Mutating a helical minibinder against a thermonuclease

The surface covered on this Lactobacillales thermonuclease consisted largely of loops rich in proline and hydrophobic residues, bordered by charged helices. A 63-residue minibinder lay across it. All structures and outcomes here were predicted by a model, not measured, and real binding may differ.

Target sequence: MKLKQLWFIMLAFFCVGCQVQTSTPIQNQEQVTLKRVVDGDTVIFNIDGKETKVRVLLVDTPESVKPDTPIYPFGKEASERTKELLKKAKIISLEYEETGKKEDKYDRALAYVFVDGKLLEEILVEEGLARVAFYKGQEKYLSLLKTKQEAAKKKKIGIWSIEGYVTERGYVLDTK

Starting binder: QDYDEYKRAYNAARAATQALYKAGRDDDSSDEDAKKSTRRQAYRNFRQSYRQYLQAYKKYFRQ

Backbone model:
């Protein structure tokens, strides 16, 4: 086999290595029931008989419930979509990140949320109802969510349809 | 009263946002020019309605 052929195979193997990142996650999930949706990225679940406020990992929806501020575009839409998905689900499960904090500075549990086996974050990001945020770079579903976000950006759907609305630091209210 | 203006502007901004959301989602329609025109019109309506909402909000709350 010629030396150029080995070099080409090495490049192909390097690309396949990126695909291995899609290995199946298991076991850190627990089934829960819905108590109340607070907003698009914050939900109260019944977990083992206790009401627990959960902050949905890696996503940020526009503000929809803060007193003394105007509503942000798509904030109510994100909240209503999260509520719809959770109310219609036969099975809701949480998955916790293996590393990092288990709670945020507001004493909310940090978790990924699955509705009938599909990641809630993925649905919200695909539909342009949430931005990918609050990550360090090693989170389990970060690469998937960034890919879905880039697709939503290119299609200019939801939050991405508003020029200058989404920034690295969040949502900017004063749109022209 | 300023509250009635605020409430009407709030409802109009919500409706325009929902229309913009629907116009941005893929449908089984194959007419790309019609979809682009619908999205552009929904965006113009959204910008007008949301500007009116923010103005009414500032008036009602004197901000």
């Amino acid at each position: 086999m010629k030396l150029k052929q080995l070099w080409f195979i090495m490049l192909a193997f390097f690309c396949v290595g990126c695909q291995v990142q899609t290995s199946t996650p298991i076991q850190n999930q627990e089934q829960v029931t819905l108590k109340r949706v607070v907003d698009g990225d914050t939900v109260i679940f019944n977990i083992d008989g206790k009401e627990t406020k959960v902050r949905v990992l890696l996503v940020d929806t526009p503000e929809s419930v803060k007193p003394d501020t105007p509503i942000y575009p798509f904030g109510k839409e994100a909240s209503e979509r999260t509520k719809e998905l959770l109310k219609k689900a036969k099975i809701i499960s949480l998955e916790y990140e293996e590393t990092g904090k288990k709670e945020d500075k507001y004493d909310r549990a940090l978790a990924y949320v699955f509705v009938d086996g599909k990641l809630l974050e993925e649905i919200l990001v695909e539909e342009g109802l949430a931005r990918v945020a609050f990550y360090k770079g090693q989170e389990k579903y970060l690469s998937l969510l960034k890919t879905k976000q880039e697709a939503a950006k290119k299609k200019k759907i939801g939050i991405w349809s508003i020029e200058g609305y989404v920034t690295e630091r969040g949502y900017v209210l004063d749109t022209k | 009263q300023d509250y009635d203006e605020y409430k009407r502007a709030y409802n109009a901004a919500r409706a325009a946002t929902q229309a913009l959301y629907k116009a941005g989602r893929d449908d089984d329609s194959s007419d790309e020019d019609a979809k682009k025109s619908t999205r552009r019109q929904a965006y113009r309506n959204f910008r007008q309605s949301y500007r009116q909402y923010l103005q009414a909000y500032k008036k009602y709350f004197r901000q």

The binder's first helix faced target Ile71, Phe74, Glu77 and Glu127, while its second followed the target loop from Asp68 to Pro73 and reached Ile162. Below, every residue numbered above 63 is the target's, and the rest are the binder's. Each candidate was made from the best design so far, the incumbent.

The first candidate was Arg14→Gly + Gln18→Ala + Tyr53→Leu. Arg14 had touched target Ile71 and Lys76 and formed salt bridges with Glu77 and Glu80. Gln18 had touched Glu77, and Tyr53 had covered Pro70 and Ile71, hydrogen-bonding to the latter's backbone. When assessed, this binder was predicted to fall far short of the incumbent. The model could not place it reliably, so the contacts offered no explanation.

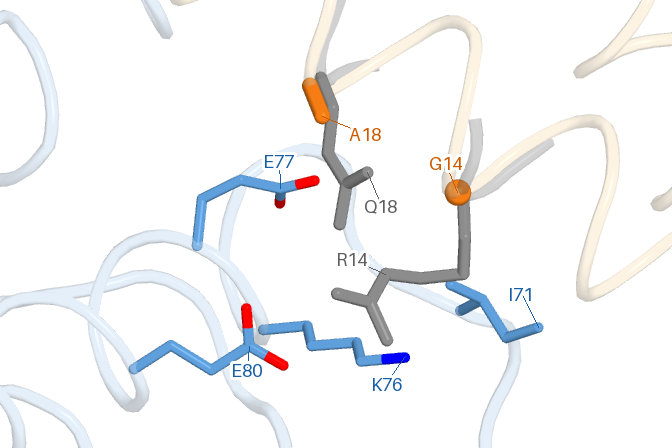
Arg14→Gly and Gln18→Ala, with old side chains gray, new ones orange, and target Ile71, Lys76, Glu77 and Glu80 blue. Each close-up shows one of several predicted models, with close polar atoms joined by dashes; some don't hold up in repeat predictions, and the text doesn't count them.

Asn45→Asp changed a second-helix residue with no lasting target contact. The predicted interface was about as good as the incumbent's. Aspartate also found no partner, which probably explained the indifference.

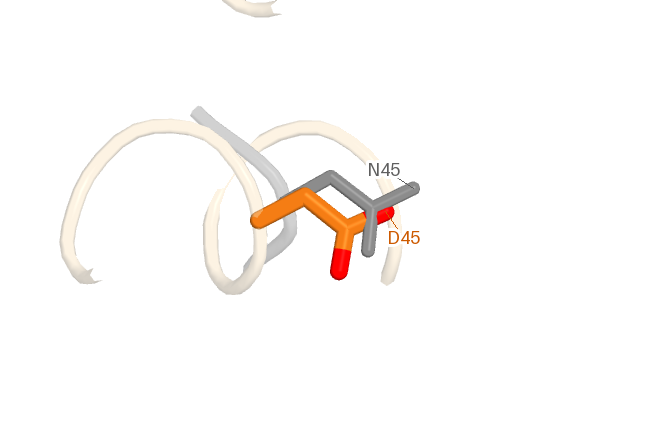
Asn45→Asp, with no target residue near enough to draw.

Tyr57→Val replaced a residue that rested on target Thr69 and Pro70 and hydrogen-bonded to the backbones of Asp68 and Thr69. Computationally, it bound far less favorably than the incumbent. Valine kept none of these contacts, probably being too short to reach the loop.

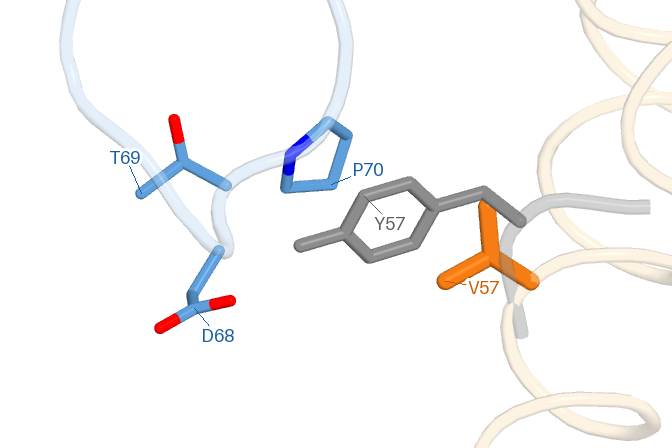
Tyr57→Val beside target Asp68, Thr69 and Pro70.

Tyr10→Gln + Arg14→Trp + Leu20→Thr altered the salt-bridging arginine, a tyrosine on target Ile71, and a leucine on Phe74 and Ser161. Frankly, the prediction looked like a large step backward. Gln10 and Trp14 touched Ile71, Thr20 kept only Phe74, and the arginine's salt bridges were gone. Any of these changes could have contributed.

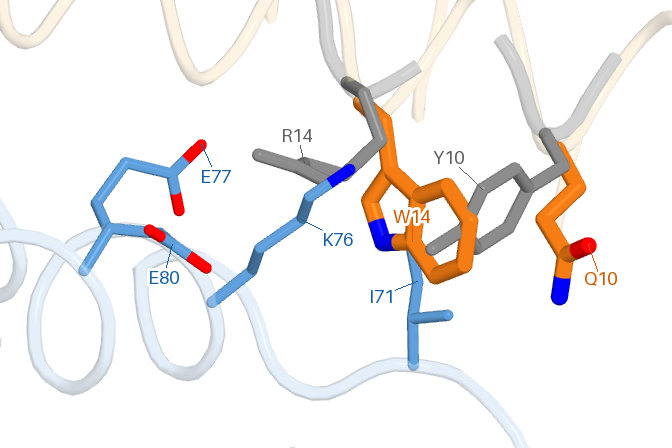
Arg14→Trp and Tyr10→Gln near target Ile71, Lys76, Glu77 and Glu80.

Tyr10→Phe + Arg14→Lys + Tyr57→Phe changed residues that engaged target Ile71, the Glu77 and Glu80 pair, and the loop backbone. With these mutations, the binder was expected to bind much less strongly. Both rings still packed, but Phe57 lacked the hydrogen bonds, Lys14 only grazed the glutamates, and binder Tyr53 stopped packing against Ile71. Modest losses may have added up.

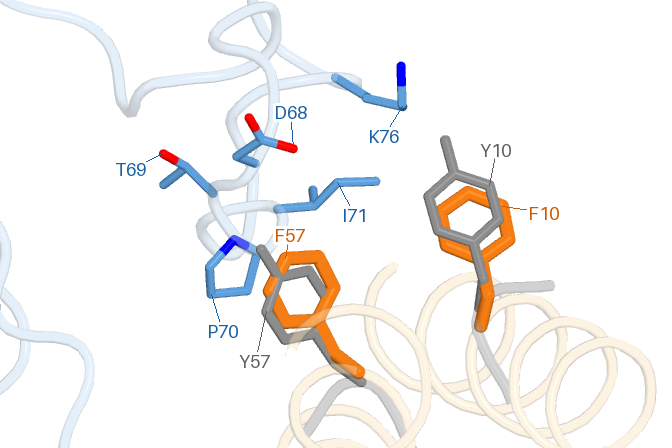
Tyr57→Phe and Tyr10→Phe with target Asp68 through Ile71 and Lys76.

Arg14→Asn + Arg47→Gln replaced the salt-bridging arginine and another that skimmed target Lys176. On assessment, the candidate underperformed the incumbent in the model. Asn14 hardly reached Ile71 and Glu77, Gln47 made no lasting contact, and binder Leu20 lost Ser161. A looser first helix was one possible cause.

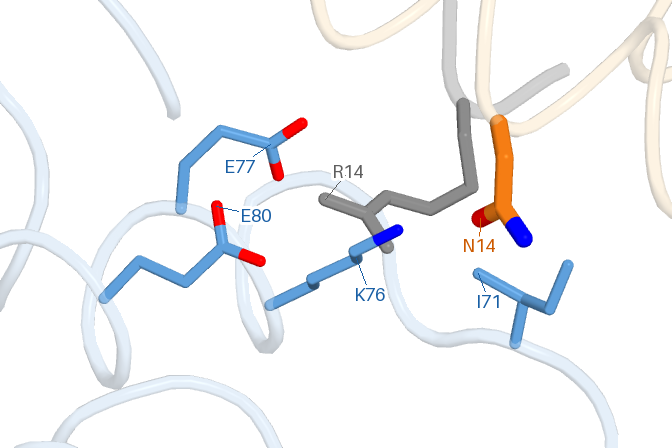
Arg14→Asn facing target Ile71, Lys76, Glu77 and Glu80.

Leu20→Thr then came alone, at the leucine lying against target Phe74 and Ser161. The predicted interface was far worse than the incumbent's. Threonine kept Phe74 but lost Ser161, and binder Arg14 lost its bridge to Glu80. A smaller, polar side chain probably filled this spot poorly, which could also account for the earlier triple containing it.

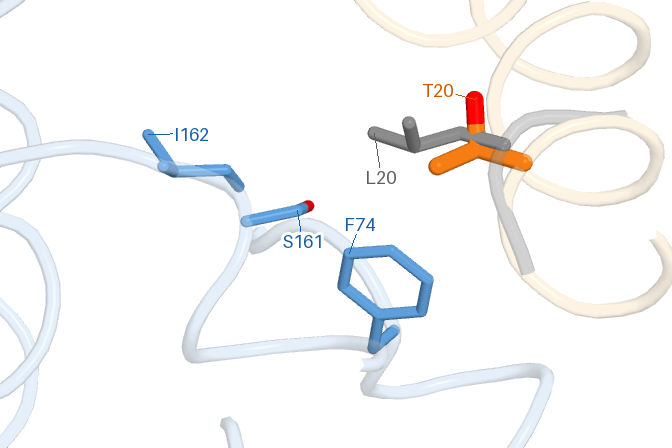
Leu20→Thr beside target Phe74, Ser161 and Ile162.

In Thr17→Ile + Arg25→Leu, the threonine had touched target Phe74 and Glu77, while the arginine had formed a salt bridge with Glu127 close to the like-charged Arg81. Computationally, this candidate bound more favorably, and it became the incumbent. Ile17 lay on Pro73 and Phe74, and Leu25 against Glu127. Better hydrophobic cover or relief of repulsion may have helped, but neither mutation was tried alone.

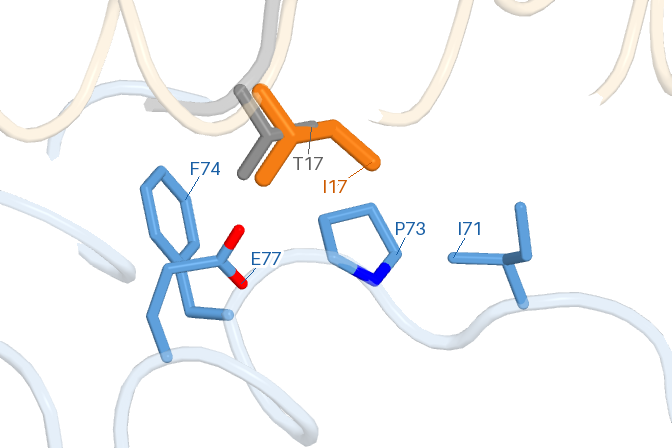
Thr17→Ile among target Ile71, Pro73, Phe74 and Glu77.

Tyr21→Trp enlarged a residue that touched target Phe74, Glu77 and Leu129 and hydrogen-bonded to Glu127. The mutant looked like an improvement in the model and was carried forward. Tryptophan kept those neighbors, packed against Glu127 and hydrogen-bonded to its backbone, while binder Leu25 gained Ile157. The broader indole probably filled the site better while still offering a hydrogen-bond donor.

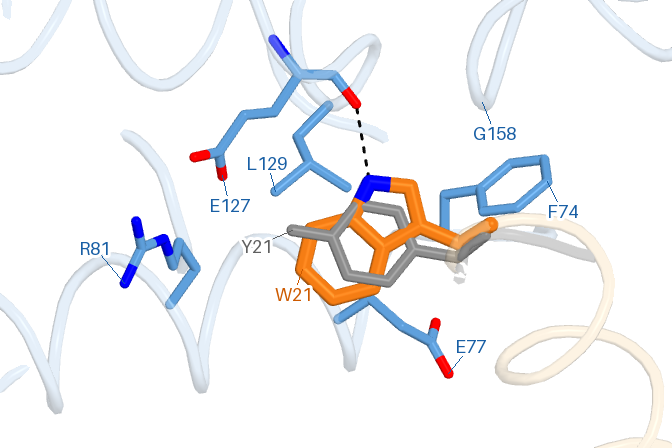
Tyr21→Trp with target Phe74, Glu77, Arg81, Glu127, Leu129 and Gly158.

Gly24→Asp + Phe61→Trp changed a glycine grazing target Ile157 and a phenylalanine without a steady partner. So mutated, the binder was predicted to bind less strongly. Asp24 packed against Ile157 and hydrogen-bonded to Ser161 and the Gly158 backbone, Trp61 brushed Asp68, and binder Leu20 lost Ser161. The added contacts did not explain the decline, though stripping water from aspartate can be costly.

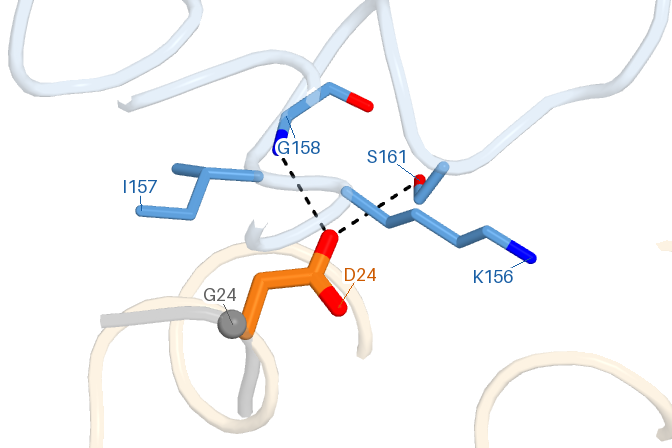
Gly24→Asp near target Lys156, Ile157, Gly158 and Ser161.

Arg14→Lys + Leu20→Ile exchanged the arginine, now bridging only target Glu77, and the leucine on Phe74 and Ser161. The modelled binder was assessed as far below the incumbent. Lys14 scarcely met Ile71, Ile20 kept only Phe74, and binder Trp21 lost Glu127. Isoleucine, like threonine, branches near the backbone and may have fitted poorly, although its effect was not isolated.

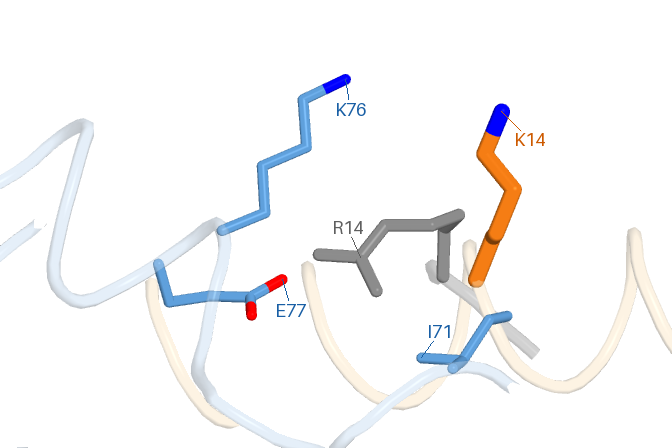
Arg14→Lys beside target Ile71, Lys76 and Glu77.

Arg14→Glu reversed a charge that paired with target Glu77 but sat near the positive Lys76. The predicted interface roughly equalled the incumbent's, so the incumbent stayed. Glu14 formed a salt bridge with Lys76 instead, suggesting that this mixed patch could accommodate either charge.

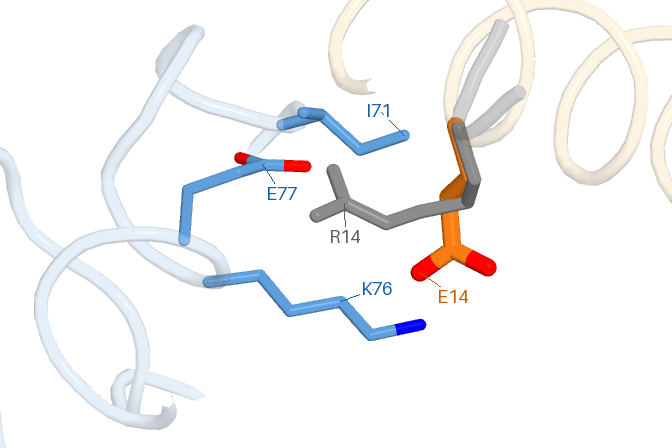
Arg14→Glu beside target Ile71, Lys76 and Glu77.

Tyr57→Phe removed the hydroxyl bonded to the backbone of target Asp68. Computationally, the candidate bound comparably to the incumbent. Phenylalanine still covered Thr69 and Pro70. Set beside the valine result, this suggested that the ring mattered more than the hydrogen bond.

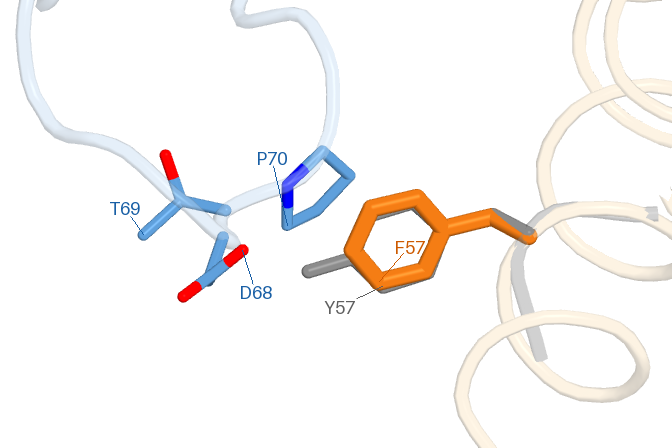
Tyr57→Phe along target Asp68, Thr69 and Pro70.

Tyr10→Met replaced a ring resting on target Ile71. Honestly, the prediction looked like a wash. Methionine only brushed Ile71, and binder Arg14 lost its bridge to Glu77, so neither contact seemed essential here.

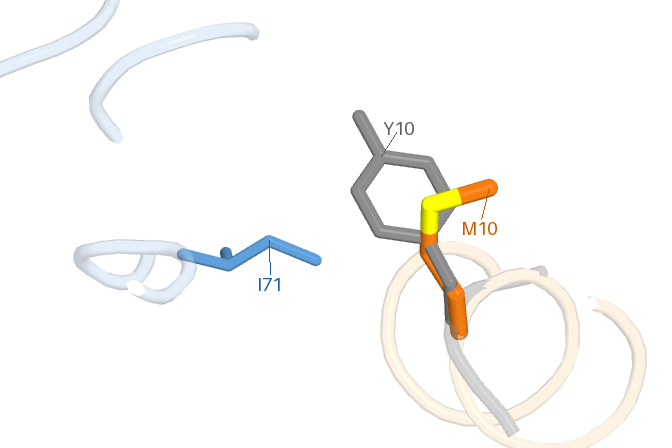
Tyr10→Met next to target Ile71.

Tyr53→His altered the residue covering target Pro70 and Ile71 and bonding to the Ile71 backbone. With this mutation, the binder was expected to bind about as strongly. Histidine kept both interactions with Ile71, while binder Tyr57 and Phe61 gained packing against Asp68, perhaps offsetting the lost Pro70 contact.

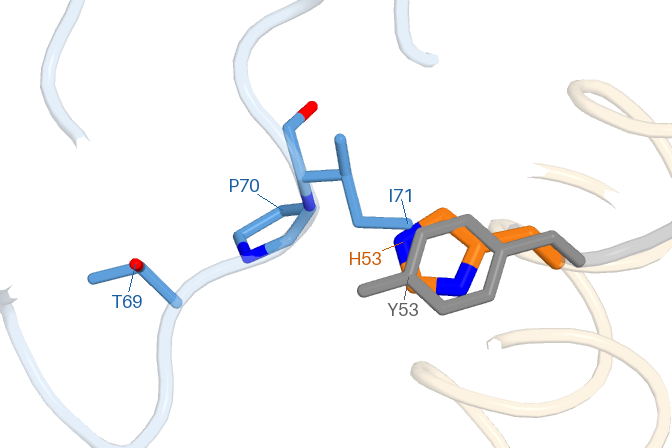
Tyr53→His along target Thr69, Pro70 and Ile71.

Gln18→Leu + Asp28→Ser + Arg39→His changed a glutamine grazing target Glu77, plus a loop residue and a second-helix residue that lacked steady contacts. When assessed, it was predicted to outperform the incumbent, and took its place. Leu18 still grazed Glu77, Ser28 stayed free, and His39 packed against Lys156. Less positive charge near that lysine may have helped, but no single mutation could be credited.

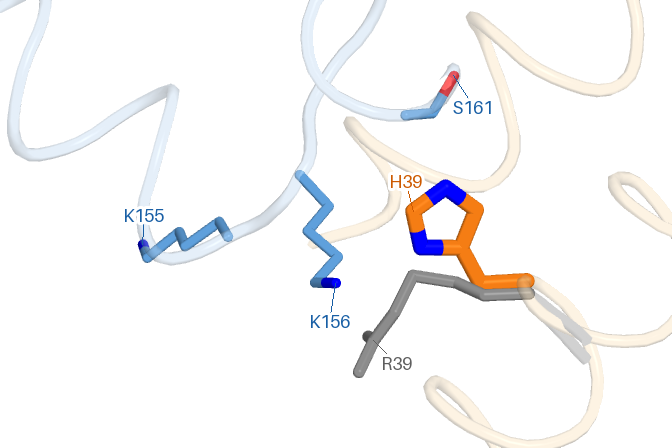
Arg39→His near target Lys155, Lys156 and Ser161.

Ala12→Glu added a charge at a first-helix position with no regular target partner. The modelled interface was about level with the incumbent's. Glutamate likewise made no lasting contact, presumably remaining in solvent.

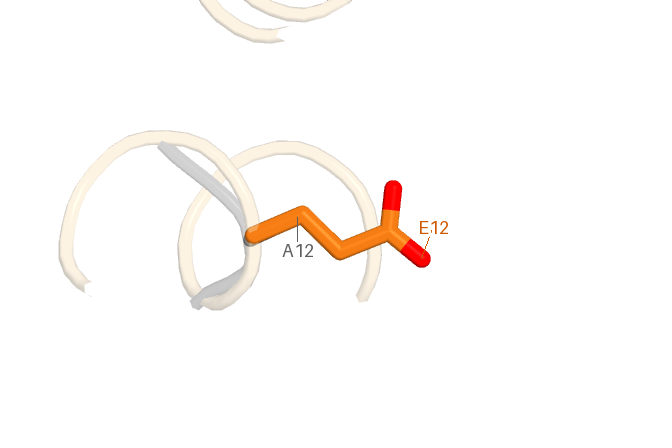
Ala12→Glu, with no target residue within drawing range.

In Tyr6→Trp + Tyr10→Ser + Phe46→Met, Tyr6 had lacked a steady partner, Tyr10 had touched target Ile71, and Phe46 had touched Pro73 and Ile162. Computed binding was comparable to the incumbent's. Trp6 stayed free, Ser10 skimmed Ile71, and Met46 kept Ile162, which may have been packing enough.

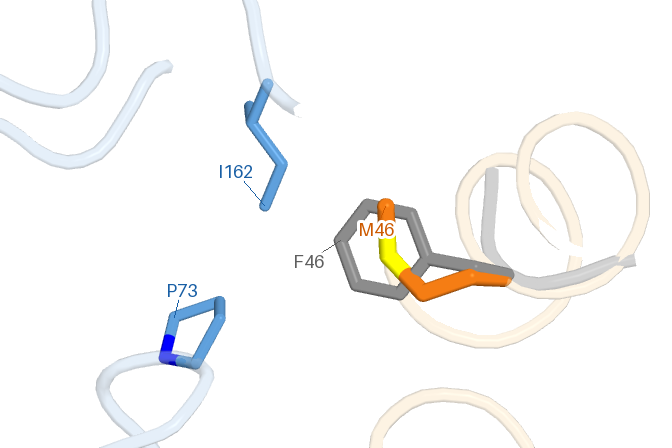
Phe46→Met with target Pro73 and Ile162.

Arg14→Glu + Phe61→Lys changed the arginine paired with target Glu77 and a phenylalanine brushing Asp68. So mutated, the binder was predicted to bind about as strongly as the incumbent. Glu14 bridged to Lys76 and Lys61 to Asp68. Such pairs probably gained little because water competes for exposed charges.

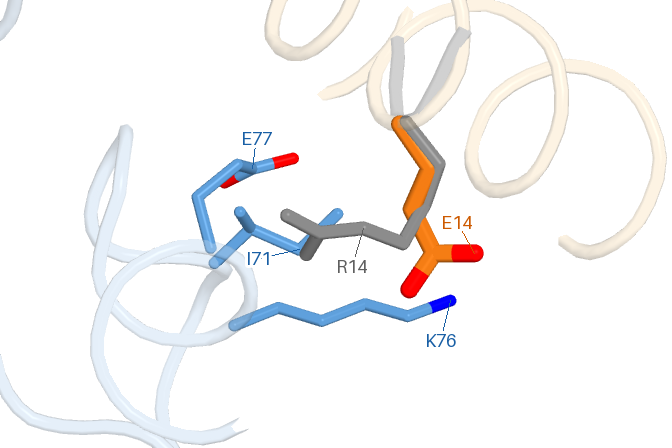
Arg14→Glu facing target Ile71, Lys76 and Glu77.

The best design overall carried Thr17→Ile + Gln18→Leu + Tyr21→Trp + Arg25→Leu + Asp28→Ser + Arg39→His. It was predicted to be far better than the start, with a confidently modelled interface.

Final binder: QDYDEYKRAYNAARAAILALWKAGLDDSSSDEDAKKSTHRQAYRNFRQSYRQYLQAYKKYFRQ

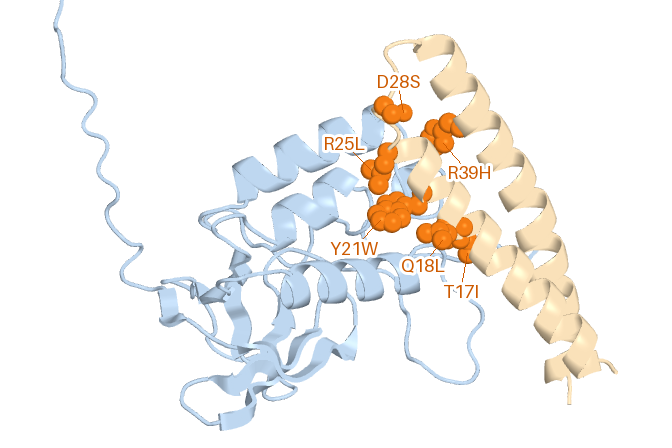
The final complex, with the target pale blue, the binder pale orange, and side chains that differ from the start as orange spheres.

The predictions favored a hydrophobic cluster around target Phe74, built from binder Ile17, Leu20 and Trp21, with Leu25 alongside against Glu127 and Ile157. Single mutations supported leucine at 20 and tryptophan at 21, whereas Ile17, Leu25 and His39 were favored only in combinations. On the second helix, Tyr50, Tyr53 and Tyr57 lined the target loop from Asp68 to Pro73. Rings appeared to suit it, with histidine tolerated at 53 and phenylalanine at 57. Methionine could stand in for Phe46 in one combination, and the contacting Tyr43 and Tyr50 were never varied.

Binder position 10 was permissive, and 14 accepted arginine or glutamate, its other replacements appearing only in losing combinations. The predictions argued against threonine at 20, valine at 57, and Asp24 together with Trp61, and cast doubt on isoleucine at 20. New charges at the rim or away from the target brought no predicted gain.